# Redesigning a minibinder for UPF0246 protein H9754_06605

The target is UPF0246 protein H9754_06605 from Anaerostipes.

Target sequence: MIGIISPAMNMRMGKTPDIRLSRPVMMEKAERIYEELKKLQPWEIQSLMKTNEKIALQAFLDFQDWKKEGGTAAVFAYDGLVFKNVDAGHMTPEELEYLNRHVRILSGLYGVLRPLDEIRPYRLEMASPIKIDGQNLYRFWGDSLAGEIFTPGEPVINLASEEYAKAVRKYADPFDRWIDIEFLTMRNGKLKTIVAWAKMARGQMIRFIAQRRPEDPEELKAFEFHGYEYEEALSAENKFVFISR

Starting binder sequence: NDDERAMAMLFAILEVSENLDNEDIDELFDAMDEVDNGGADEERVREVIERFMSKMNASEKEEFERRMAEFLQ

Co-folded model of the target and the binder:
Amino acid sequence: MIGIISPAMNMRMGKTPDIRLSRPVMMEKAERIYEELKKLQPWEIQSLMKTNEKIALQAFLDFQDWKKEGGTAAVFAYDGLVFKNVDAGHMTPEELEYLNRHVRILSGLYGVLRPLDEIRPYRLEMASPIKIDGQNLYRFWGDSLAGEIFTPGEPVINLASEEYAKAVRKYADPFDRWIDIEFLTMRNGKLKTIVAWAKMARGQMIRFIAQRRPEDPEELKAFEFHGYEYEEALSAENKFVFISR
Amino acid sequence: NDDERAMAMLFAILEVSENLDNEDIDELFDAMDEVDNGGADEERVREVIERFMSKMNASEKEEFERRMAEFLQ
Repeated sequence: MIGIISPAMNMRMGKTPDIRLSRPVMMEKAERIYEELKKLQPWEIQSLMKTNEKIALQAFLDFQDWKKEGGTAAVFAYDGLVFKNVDAGHMTPEELEYLNRHVRILSGLYGVLRPLDEIRPYRLEMASPIKIDGQNLYRFWGDSLAGEIFTPGEPVINLASEEYAKAVRKYADPFDRWIDIEFLTMRNGKLKTIVAWAKMARGQMIRFIAQRRPEDPEELKAFEFHGYEYEEALSAENKFVFISR
Repeated sequence: NDDERAMAMLFAILEVSENLDNEDIDELFDAMDEVDNGGADEERVREVIERFMSKMNASEKEEFERRMAEFLQ
């Protein structure tokens, strides 16, 4: 099975464990996107990214200093709730190697990343209205993300947000197996998504995968985290629903 | 940085507070999502943190300070 997750907006560059690292596989397209990002002034980044002046200036500096080589391994570089809950710094080398084979991180700039691919700091969401050769990012990437993720005989476990997941799901063949994972919370008789809690659960499920090394998606139904438990009545073959009360 | 500290404080509040109702929990998680997305309204997040910290009893404050000391190492 192949788990997919979203990137994080916040990044921390730093040290990576003494383990073999790799380079992003879609660098030709990444460099083409980078050439357009490099042209942006700080005030254009602020408008494009819908952010404040301080963050826009940092993104501008990151784009000016960006290089195709080096950096920090992606699973360590992204510094958001999902990645804090993956907690790669407390994984064994064997767990990290398993993750590197079975998890993919989606990125508006890099396309598809393995956890141990070295990356540089950037700020770019997939839904950003930037144009690359007259195309938005979804059209620019086209079916290439799906081509990198869908592997014969390997179900895709969707732990990414809709913004990123739709860029892959759109190009699934009828024989591609796709399983959505939903984390819902019961409030006053209604089910809702508490986004931060769901992000934490997504990261913890990635840890569960690294630890249990499941061969069948059915094994994910045993996942539990802070009250989230599998709910058969709301689930289907292509959708596993976990409910916290 | 400021986002990392805010996130650590929100986690510590959730972990040490014994009498949070569902509305409190949802509010804390909403603040966590704002911080996680970057560019959060720093004043609003600070006000949330301060309000929950002011409700802590002595035991909760002691545990909170211990957890924050570990974060700052």

Every structure and binding outcome here is computed from modeled complexes, not measured.

## E4R/G39K

Could E4R/G39K give the binder a tighter hold on the target? Yes, a tighter hold is predicted. In the binder's first helix, E4 forms a salt bridge with target R12 but sits near the target's like-charged D79. Arginine instead pairs with target D87 and rests against H90, while binder D3 takes over the spot near D79 and bridges to target R12 and K84.

The loop residue K39 finds no lasting partner, so the new charge pairing is the likelier cause, though neither replacement is tested alone. This mutant becomes the baseline, the design that new mutants are built on and compared with.

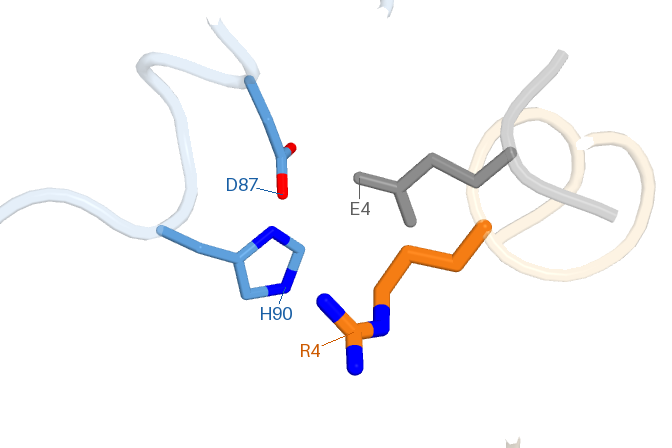
E4R beside target D87 and H90, with the old binder overlaid on the new pose, the old side chain in gray, the new one in orange and target residues in blue. Only one of the repeated predictions is pictured each time, with dashes for its possible hydrogen bonds; a bond that most other predictions lack is treated as absent in the text.

## F11K/S54A

Does F11K/S54A weaken binding? Yes, in the model it does. The binder's F11, in helix 1, lies against target M200, F225 and H226, whereas lysine only grazes H226. Binder position 54, in helix 3, has no lasting contact either way. Lost aromatic packing may be the cost in this setting, but S54A could contribute. The baseline stays.

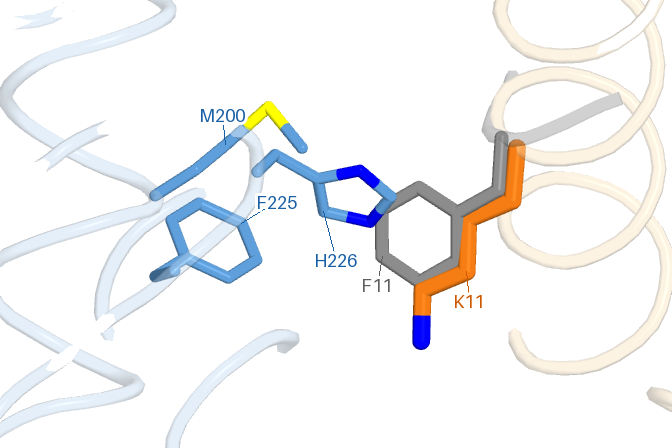
F11K with target M200, F225 and H226.

## E15D/M32L

Does E15D/M32L make the binder bind better? No, predicted binding stays about the same. Shortening the acid at binder position 15 turns a faint contact with target H226 into a hydrogen bond. In helix 2, leucine keeps methionine's contact with target L81 and also reaches A196. These additions bring no clear benefit, and the baseline is unchanged.

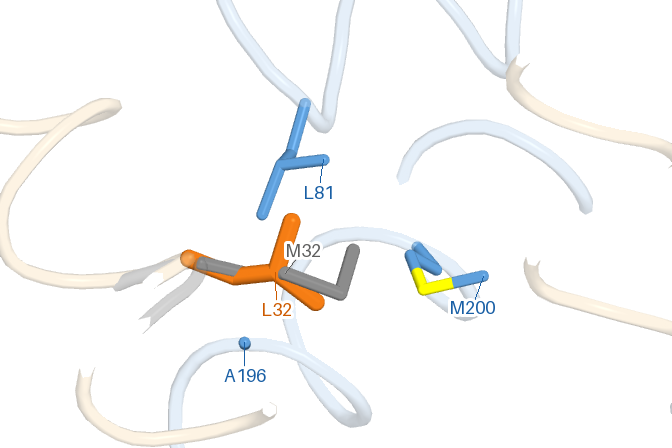
M32L with target L81, A196 and M200.

## R4N/F11S/F29K

Could R4N/F11S/F29K tighten the binder's hold? No, the predicted hold is far looser. In the baseline, binder R4 pairs with target D87, F11 covers the patch around target M200, and F29 in helix 2 nestles against target I194, A196 and W197.

The mutant cannot be placed reliably on the target, so its contacts are unknown. Trading two aromatic rings for polar side chains while removing a salt bridge plausibly strips away too much interface. The mutant is dropped.

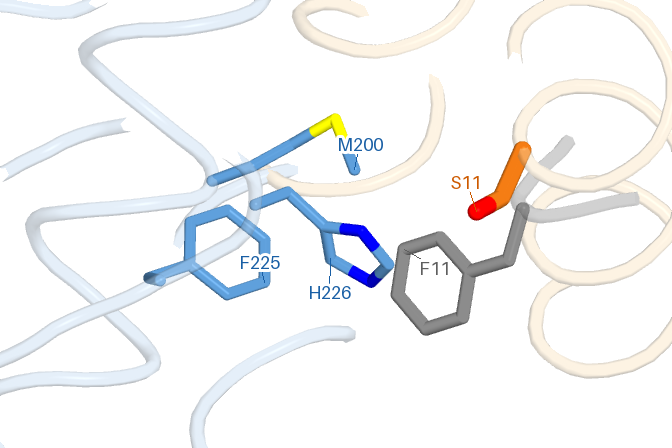
F11S overlaid on the earlier design's pose, with target M200, F225 and H226.

## I25D/D36M

Does I25D/D36M weaken binding? Yes, predicted binding falls sharply. Both positions are in the binder's second helix. I25 only brushes target R187, but D36 sits against target G80 and L81, hydrogen bonds to the L81 backbone and forms a salt bridge with K199.

Methionine cannot reproduce that polar network, and aspartate puts a charge where a hydrophobic side chain was. Either could be responsible, and the mutant has no trustworthy pose to inspect. Neither replacement is kept.

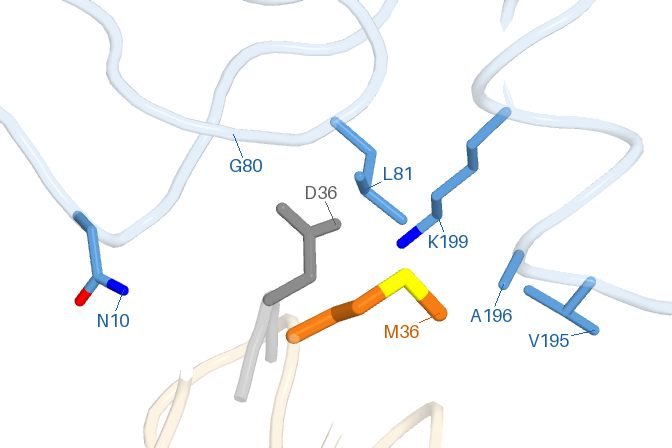
D36M with target N10, G80, L81, V195, A196 and K199.

## D3Q/F29V

Does D3Q/F29V improve binding? No, the mutant is predicted to bind worse. Glutamine at binder position 3 still touches target K84 but lacks aspartate's salt bridges to R12 and K84. Valine at binder position 29 reaches only target I194, giving up A196 and W197. A small branched side chain probably cannot cover the surface that a ring does, though the lost charge may matter too. The baseline stands.

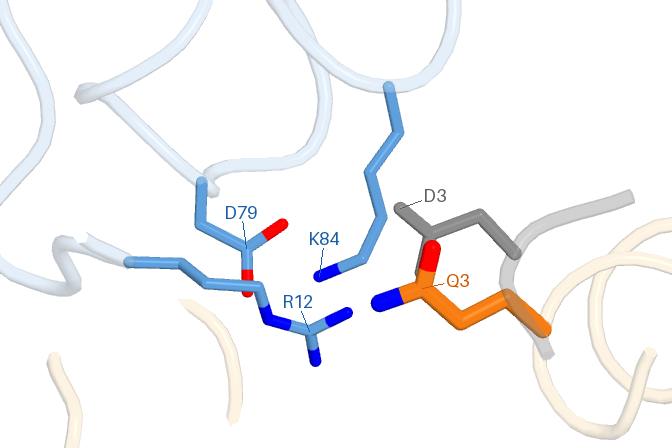
D3Q with target R12, D79 and K84.

## D3L

Could D3L give the binder a firmer grip? No, the modeled grip loosens. Binder position 3 loses its salt bridges to target R12 and K84, and leucine makes only glancing contact with target N10. Next door, binder R4 leaves target D87 and H90 to pair with D79, close to the positive R12. Here leucine seems to give up charge pairing without finding much packing in return, and the mutant is set aside.

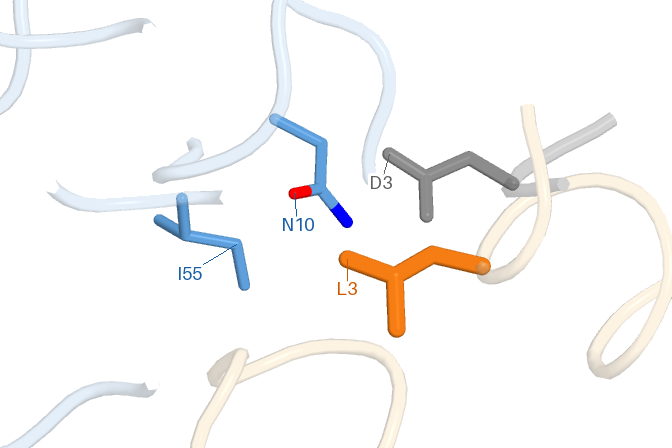
D3L with target N10 and I55, the old binder overlaid on the new pose.

## N22Y

Does N22Y weaken binding? Yes, according to the prediction. Asparagine and tyrosine at this helix 2 position both lean on target R187, so the larger ring adds no new partner. Farther away, binder D3 loses its salt bridges to target R12 and K84. That may contribute, but the local contacts do not explain the decline. The binder keeps N22.

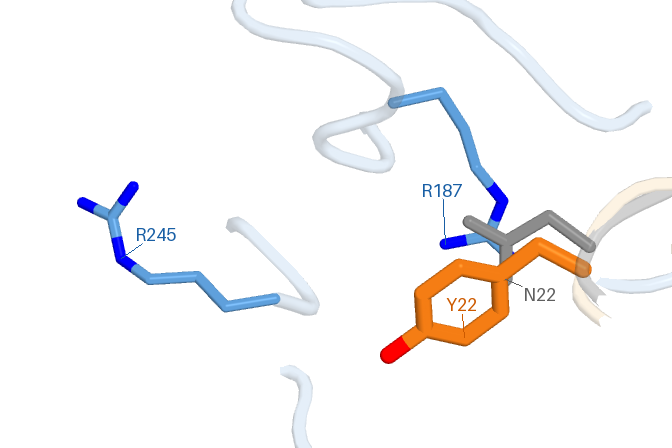
N22Y with target R187 and R245.

## D3Q/N22Q/I25W

Does D3Q/N22Q/I25W make for a better binder? No, computed binding is roughly unchanged. The pose shifts, and binder Q3 settles against target I55, replacing aspartate's bridges to R12 and K84. Binder Q22 keeps the contact with target R187, while the bulky W25 only skims that arginine, as isoleucine does. Gains and losses may cancel, and the baseline remains.

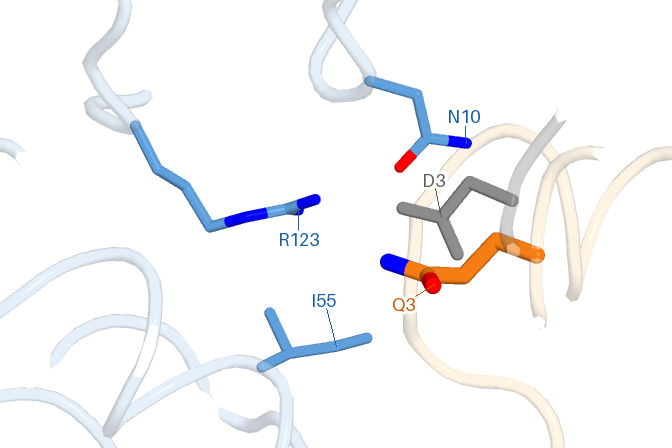
D3Q with target N10, I55 and R123, the old binder overlaid on the new pose.

## N1D

Could N1D tighten the hold? No, the predicted hold stays similar. At the binder's N-terminus, asparagine lightly touches target H90, while aspartate lies near the target's negative D87. Any repulsion appears to cost little, perhaps because a chain end can move. N1 stays.

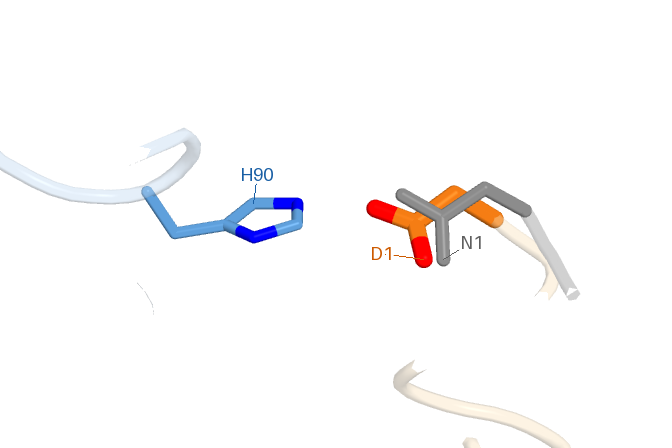
N1D with target H90.

## D3L/F11K/M32L

Does D3L/F11K/M32L weaken binding? No, it strengthens predicted binding. Binder L3 again gives up aspartate's salt bridges, but this time it tucks against target G80 and K84, whose long side chain offers a nonpolar surface. Binder L32 keeps the contact with target L81, and K11 loses the packing that phenylalanine provides. Elsewhere, binder M7 meets target K84, binder D26 meets target I194, and binder D2 pairs with target K54.

D3L and F11K each appear in an earlier mutant that fares worse, and M32L in a neutral one. Together they may let the binder seat differently, so no single replacement earns the credit. All three enter the baseline.

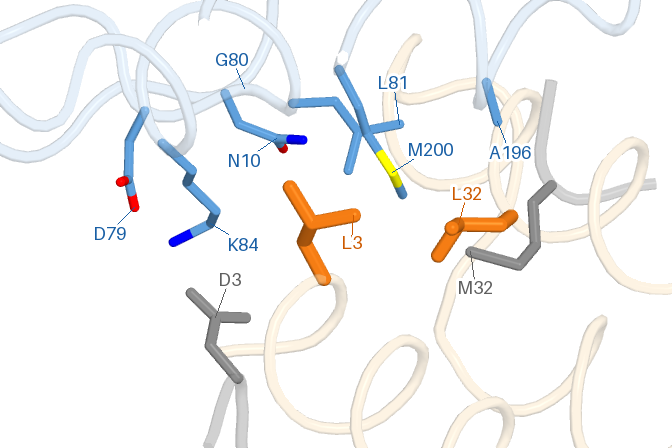
D3L and M32L with target N10, D79, G80, L81, K84, A196 and M200, the old binder overlaid on the new pose.

## D2A

Does D2A help the binder bind the target? Yes, predicted binding goes up. Binder D2 forms a salt bridge with target K54, and alanine has no lasting target contact, so the contacts do not explain the gain. An exposed salt bridge is often worth little, and alanine may suit helix 1 better, but that is conjecture. D2A joins the baseline.

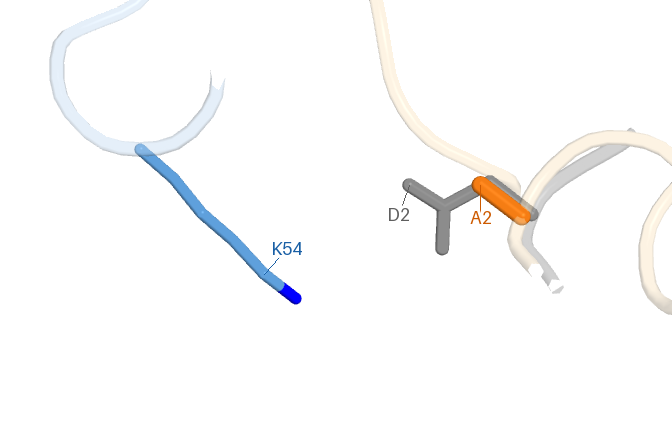
D2A with target K54.

## N1D/F29A/L72M

Could N1D/F29A/L72M give a tighter hold? No, a much looser one is expected. Binder F29 presses against target A196, W197 and M200, while alanine scarcely reaches I194, A196 and W197. N1D removes a hydrogen bond to target D79, and binder position 72, in helix 4, has no lasting contact before or after.

Losing the ring fits the other F29 mutants, but N1D may share the blame now that the baseline's N1 has a hydrogen bond to lose. None of the three is carried forward.

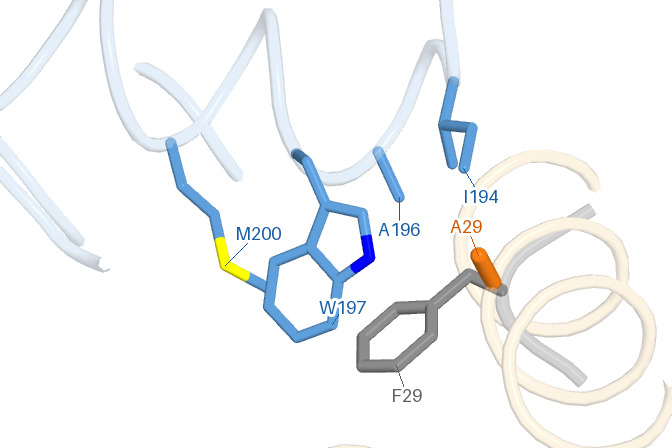
F29A with target I194, A196, W197 and M200.

## I25A

Does I25A weaken binding? Yes, and the predicted loss is large. Binder I25 only grazes target W197, and alanine loses even that. Target I194 also trades its contact with binder D26 for one with F29.

Such small changes hardly explain the size of the effect. Hydrophobic bulk here may brace helix 2, which would fit both the tolerated tryptophan mutant and the poor aspartate mutant. I25 stays.

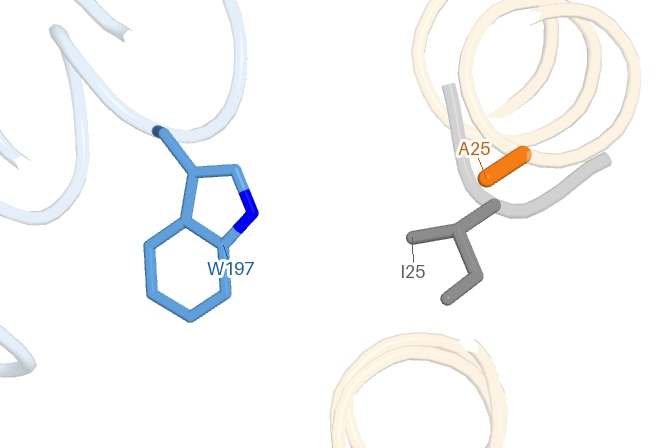
I25A with target W197.

## N1D/A12I

Does N1D/A12I improve binding? No, the mutant is predicted to bind far worse. Binder position 1 again loses its hydrogen bond to target D79, an unfavorable partner for another acid, and binder R4 ends up near the target's like-charged K84. Binder position 12 makes no lasting target contact in either form, though a branched isoleucine could disturb how helix 1 fits into the binder. The two effects cannot be separated, and the baseline is retained.

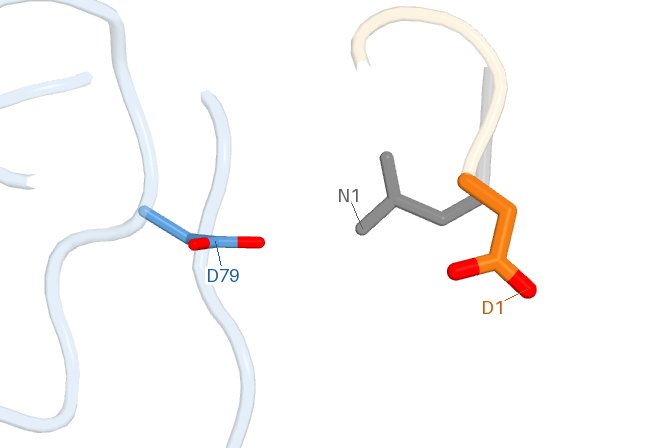
N1D with target D79.

## The resulting design: D2A/D3L/E4R/F11K/M32L/G39K

The best design is the baseline reached with D2A. It is predicted to bind far better than the starting binder, and its interface is modeled with confidence.

Final binder sequence: NALRRAMAMLKAILEVSENLDNEDIDELFDALDEVDNGKADEERVREVIERFMSKMNASEKEEFERRMAEFLQ

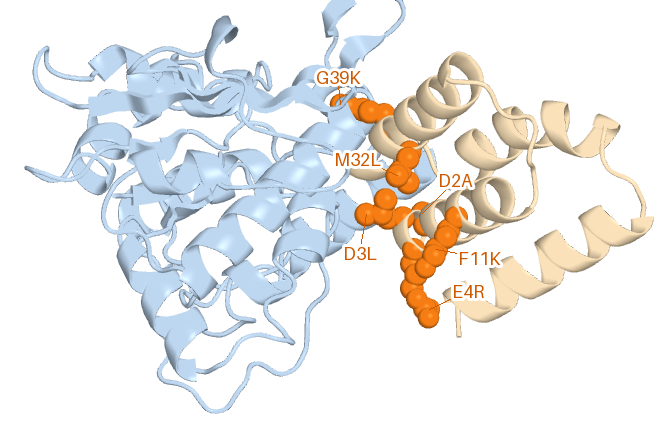
The whole final complex, with the target in pale blue, the binder in pale orange and side chains that differ from the start as orange spheres.

## What this target wants from a binder

The predictions favor an interface carried by the binder's second helix, with hydrophobic residues flanked by acids. An aromatic F29 covers target A196, W197 and M200, and leucine or methionine at 32 meets target L81. Binder D26 pairs with target R187 and K192, while binder D33 and D36 pair with target K199. Just beyond them, binder N37, G38 and K39 add hydrogen bonds, and K39 ends up bridging to target E125.

On the first helix, the predictions favor nonpolar L3 and M7 against target G80, L81 and K84, with alanine at binder position 2 and a neutral N1 to hydrogen bond with target D79. Context matters here: L3 hurts alone and is favored only alongside K11 and L32.

The models argue against shrinking binder I25 to alanine or putting tyrosine at 22. Every mutant that replaces binder F29 or D36 also fares worse, as does every one that makes N1 acidic once it bonds to target D79. Those changes always come with others, but all three residues are safest left in place.